The site on this ABM domain-containing protein from Methanobacterium posed a problem of mixed chemistry. Its largely helical surface set lysines and acidic residues among threonines and aromatic rings, so a binder had to cover nonpolar patches without stranding the charges beside them. The binder here was a nanobody. All structures were computed models, and the binding outcomes were predicted from them rather than measured.

Target sequence: MVHVLGQLKLESYTKWKTFFDERSATRKESGSKEAHLFRNLDDQNEVMILFEWDNIENARKYMESDNLRKYLQNAGAQIINITYLDEQETTV

Starting nanobody: QVQLQESGGGLVQAGGSLRLSCVASGRGARLDQTVWFRQAPGKERKFVAAIVGEETDYAESVKGRFTISRDNAKNTVHLQMNSLKPEDTAVYYCHSFNKRSGEAYWGKGTQVTVSS

Each step edited the template, meaning the best design so far, which was at first the starting nanobody.

## Step 1: H95T

H95T was predicted to weaken binding greatly. In CDR3, H95 had hydrogen-bonded to target E22, whereas the variant could not be placed reliably. Threonine was probably too short to reach the carboxylate, and H95 stayed.

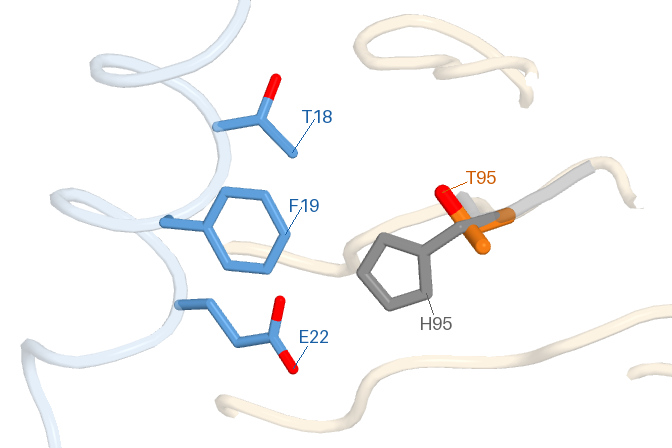
H95T overlaid on the template's pose, with the old side chain gray, the new one orange and target T18, F19 and E22 blue. Dashes in these pictures mark polar contacts in a single prediction; a bond that most other predictions lack is treated as absent in the text.

## Step 2: F97N

F97N brought a large predicted loss and was dropped. The CDR3 phenylalanine had rested against target D21 and E22, and no dependable binding mode emerged without it. Even acidic residues offer methylene groups for packing, which a small amide may have covered poorly.

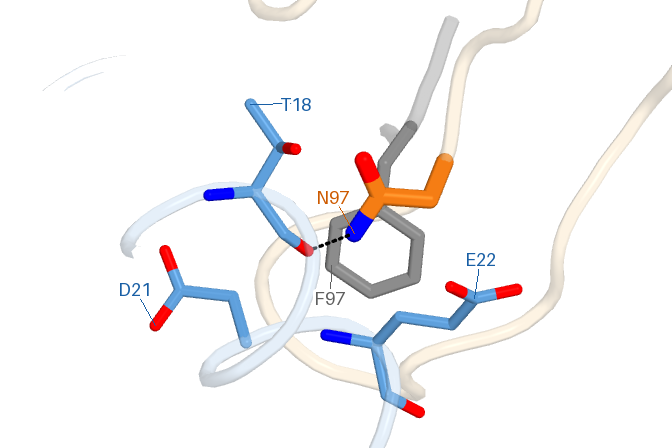
F97N beside target T18, D21 and E22.

## Step 3: D57Q

Predicted affinity decreased sharply with D57Q, so D57 remained. This CDR2 aspartate had hydrogen-bonded to target S12, and the variant's placement was uncertain. A longer, neutral side chain plausibly spoiled the pairing with the serine.

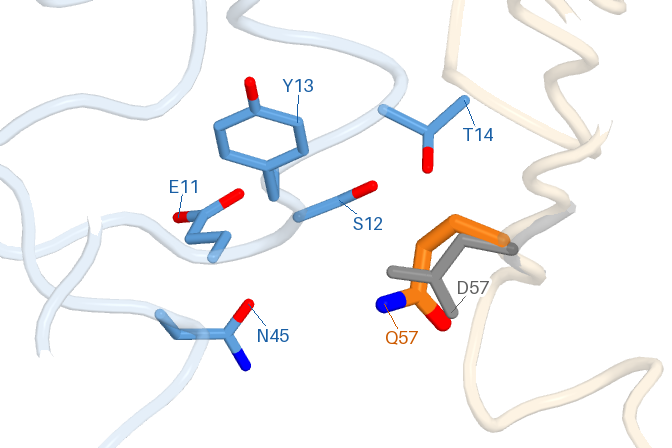
D57Q superimposed on the template's pose near target S12, Y13 and T14.

## Step 4: T56L

T56L was predicted to be harmful and was not kept. Both side chains at this CDR2 position only grazed target T14, while binder E55 gained packing against that threonine. These contacts did not explain the loss.

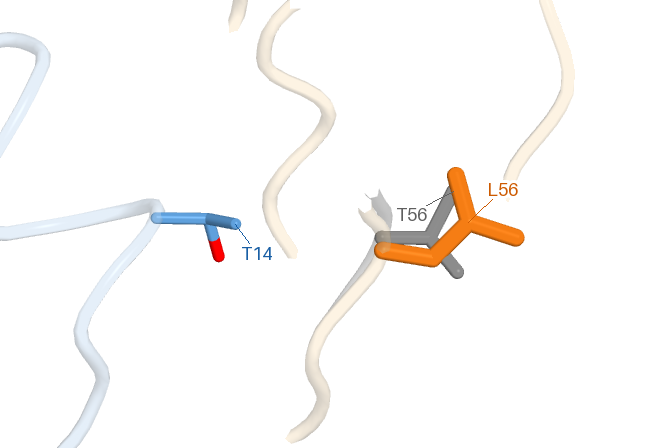
T56L next to target T14.

## Step 5: T56S/F97Y/K99Y

T56S/F97Y/K99Y was predicted to destabilize the complex severely, and the template stood. The edits added a hydroxyl to the ring lying on target D21 and E22 and removed the salt bridge from CDR3 K99 to target D21. With no trustworthy model of the variant, the cost could not be assigned to one edit.

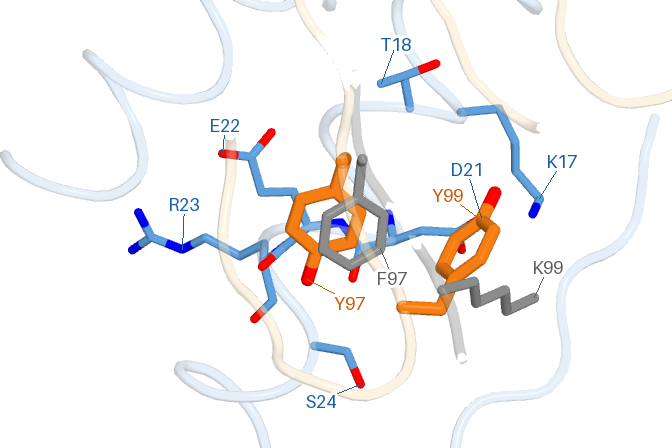
F97Y and K99Y laid onto the template's pose near target K17, D21 and E22.

## Step 6: K99N

A large predicted loss followed K99N, which was discarded. Binder K99 had packed against target D21 and paired with its charge, despite sitting near the positive target K17. The variant found no convincing orientation, suggesting that the lost attraction outweighed any relief from repulsion.

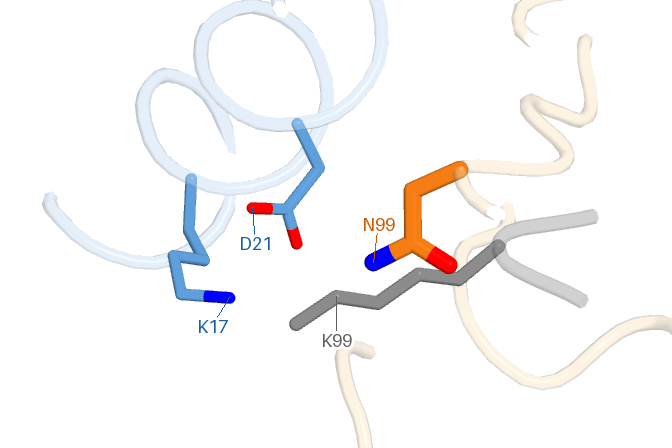
K99N overlaid on the template's pose with target K17 and D21.

## Step 7: V52L/K99P/A104V

V52L/K99P/A104V decreased predicted affinity and was set aside. In CDR2, L52 kept contact with target T14 and reached target K17, while A50 gained target K15. In CDR3, V104 lay against target E22 as alanine had. However, P99 made no lasting contact and binder Q33 stopped packing against target D21, so a looser hold on that aspartate was a possible cause.

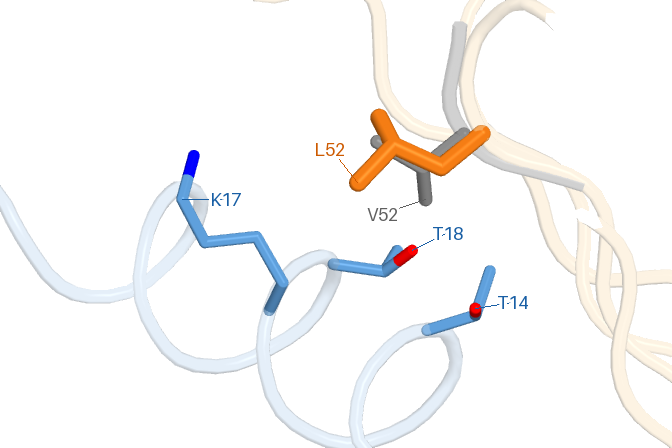
V52L among target T14, K17 and T18.

## Step 8: A50W

A50W was predicted to be very harmful, leaving the template unchanged. The CDR2 alanine had sat against target T14, and the variant had no reliable placement. An indole probably needed more room than the methyl group's niche allowed.

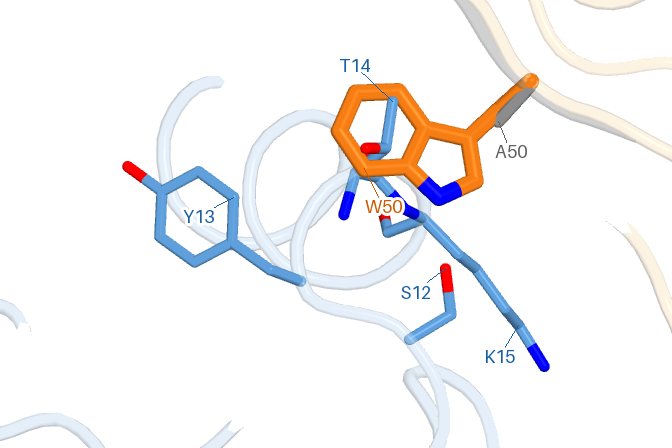
A50W superimposed on the template's pose near target S12, T14 and K15.

## Step 9: A50V/T56I/F97N

Predicted affinity fell steeply with A50V/T56I/F97N, and none of the edits was kept. Binder V50 touched target K15 as well as T14, while I56 lost threonine's marginal contact. Binder N97 exchanged packing on target D21 and E22 for a hydrogen bond to the target T18 backbone. Binder Q33 also let go of target D21, and binder E55 lost its salt bridge to target R39. The new contacts apparently could not compensate.

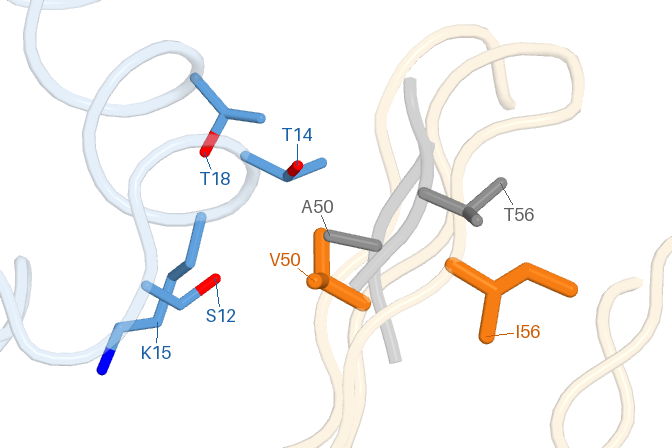
A50V and T56I with target S12, T14, K15 and T18.

## Step 10: I51L/E55L/A104S

I51L/E55L/A104S was predicted to weaken binding and was not adopted. In CDR2, position 51 still only brushed target T14, while L55 traded the salt bridge with target R39 for packing against target Y13. Binder S104 stayed against target E22 and added a hydrogen bond to it. Which edit caused the loss remained unresolved.

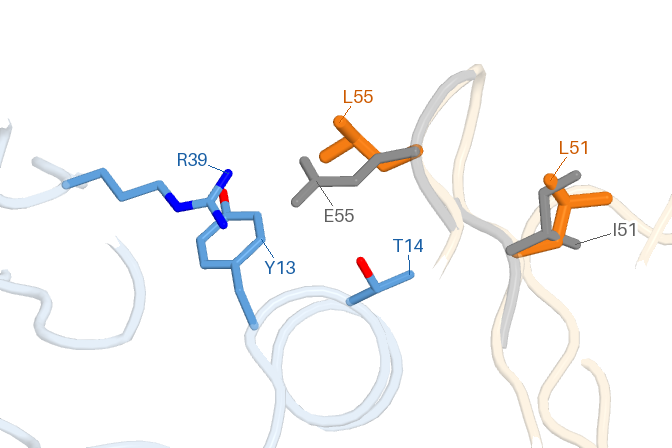
E55L and I51L near target Y13, T14 and R39.

## Step 11: Q33N

Q33N gave a large predicted loss, so glutamine stayed. From CDR1, Q33 had packed against target T18 and D21 and hydrogen-bonded to the latter. The variant could not be positioned with confidence, perhaps because the same amide fell short with one methylene fewer.

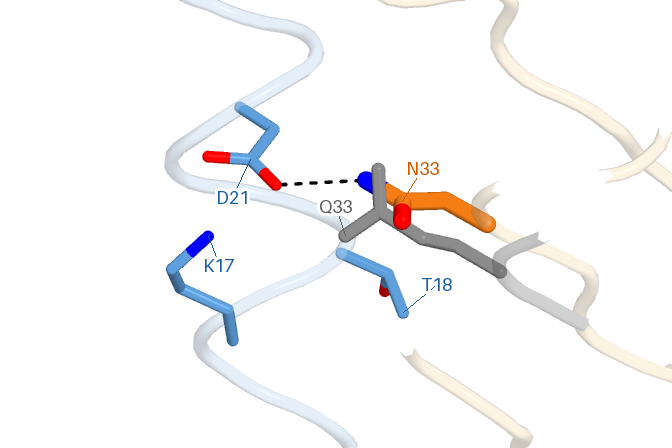
Q33N laid onto the template's pose beside target K17, T18 and D21.

## Step 12: F97I

F97I was predicted to destabilize the complex strongly and was rejected. No dependable arrangement replaced the ring's packing on target D21 and E22. Hydrophobicity alone seemed insufficient, with the shorter, beta-branched isoleucine possibly a poor fit.

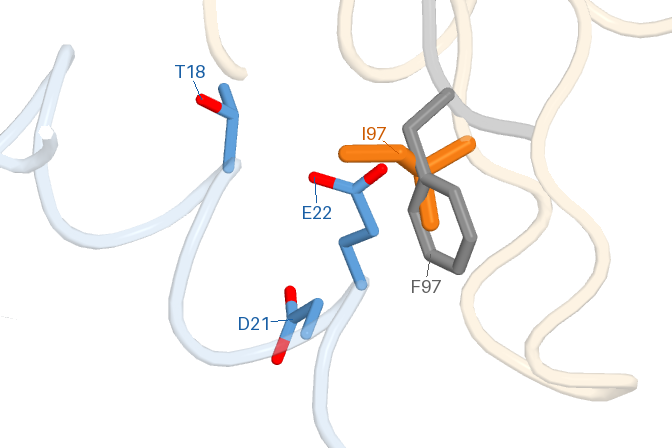
F97I overlaid on the template's pose with target T18, D21 and E22.

## Step 13: K99P

K99P alone greatly decreased predicted affinity and was dropped. It removed the salt bridge to target D21, may have distorted CDR3, and left the binding mode uncertain. The milder loss in step 7 suggested that V52L, A104V or both had cushioned this proline.

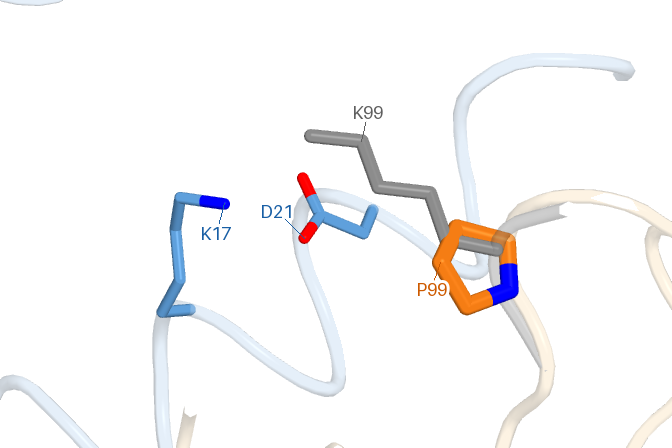
K99P superimposed on the template's pose near target K17 and D21.

## Step 14: G28T/K99I/A104V

G28T/K99I/A104V was predicted to be very harmful, and the template was retained. CDR1 G28 had made no persistent contact, and binder A104 had touched target E22. The variant lacked a credible placement. Losing the lysine's pairing with target D21 was a plausible cause, though not isolated here.

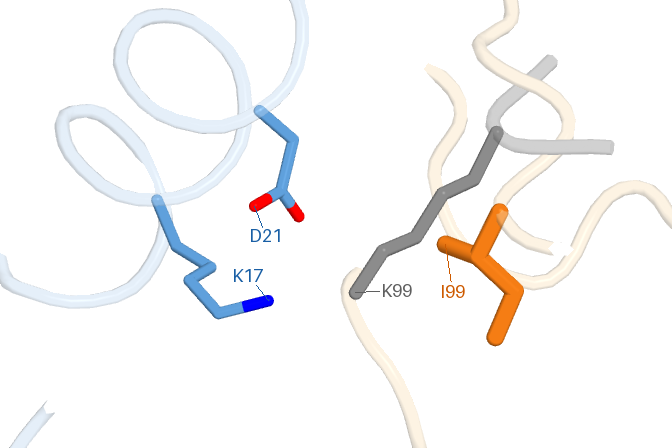
K99I laid onto the template's pose with target K17 and D21.

## Step 15: A50G/E55Y/F97M

A50G/E55Y/F97M was predicted to strengthen binding and became the template. Binder Y55 replaced the salt bridge with packing across target Y13, T14, R39 and Q44, while G50 only skimmed target T14. Binder M97 preserved the contacts with target D21 and E22, perhaps because it was long and flexible.

Elsewhere, binder Q33 lost its packing on target T18 and D21 but gained a hydrogen bond to target K17. Binder V35 moved from target T18 to T14, and binder V52 gained target Y13. No single edit could be credited.

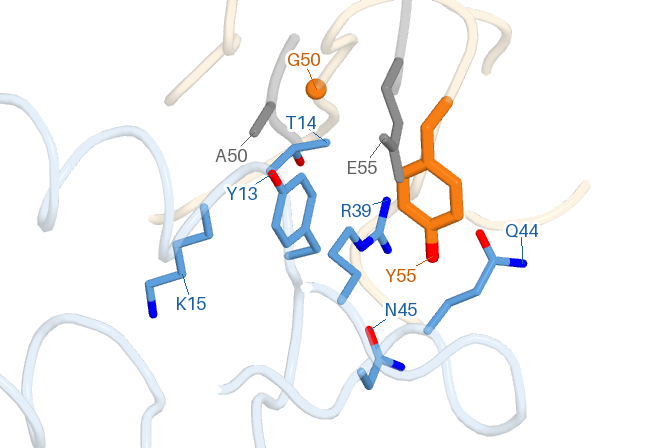
E55Y and A50G among target Y13, T14, R39 and Q44.

## Step 16: Y55I

Y55I increased predicted affinity and was carried forward with G50 and M97. Of the tyrosine's partners, isoleucine kept only target Y13. Binder V35 returned from target T14 to T18, binder F37 gained target K15, and binder H95 gained target F19. The links from binder Q33 to target K17 and from binder V52 to target Y13 disappeared. The smaller side chain may have let the nanobody settle better along the helix.

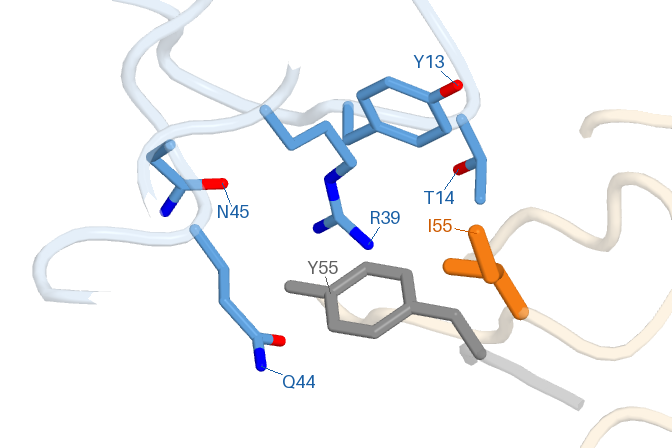
Y55I beside target Y13, T14, R39 and Q44.

## The resulting design

The best design overall was A50G/E55I/F97M, a large predicted gain over the start, with moderate confidence in its modelled interface.

Final nanobody: QVQLQESGGGLVQAGGSLRLSCVASGRGARLDQTVWFRQAPGKERKFVAGIVGEITDYAESVKGRFTISRDNAKNTVHLQMNSLKPEDTAVYYCHSMNKRSGEAYWGKGTQVTVSS

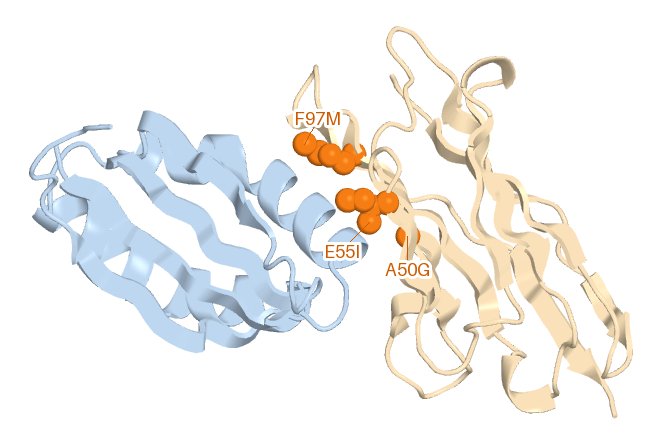
The whole final complex, with the target pale blue, the binder pale orange and side chains that differ from the start as orange spheres.

## What the target wanted

At target D21 and E22, the predictions favored side chains with enough reach: binder Q33 and H95 for hydrogen bonds, and methionine or phenylalanine at 97 for packing, with A104 alongside. Binder D57 suited the other end of the site, where it finally hydrogen-bonded to target S12 and T14 and to the backbone of target Y13 and T14. Between these anchors, binder V35, V52 and framework F37 and F47 supplied nonpolar cover.

In the company of G50 and M97, the models preferred isoleucine to tyrosine at binder position 55, against target Y13. Leucine there had belonged to a losing combination, so context or shape probably mattered. Lysine remained favored at binder position 99, although the final contacts did not explain why: it lay near target K17 without its original salt bridge.

The predictions argued against shortening binder Q33 or H95, putting glutamine at 57, asparagine or isoleucine at 97, tryptophan at 50 or leucine at 56, and replacing K99.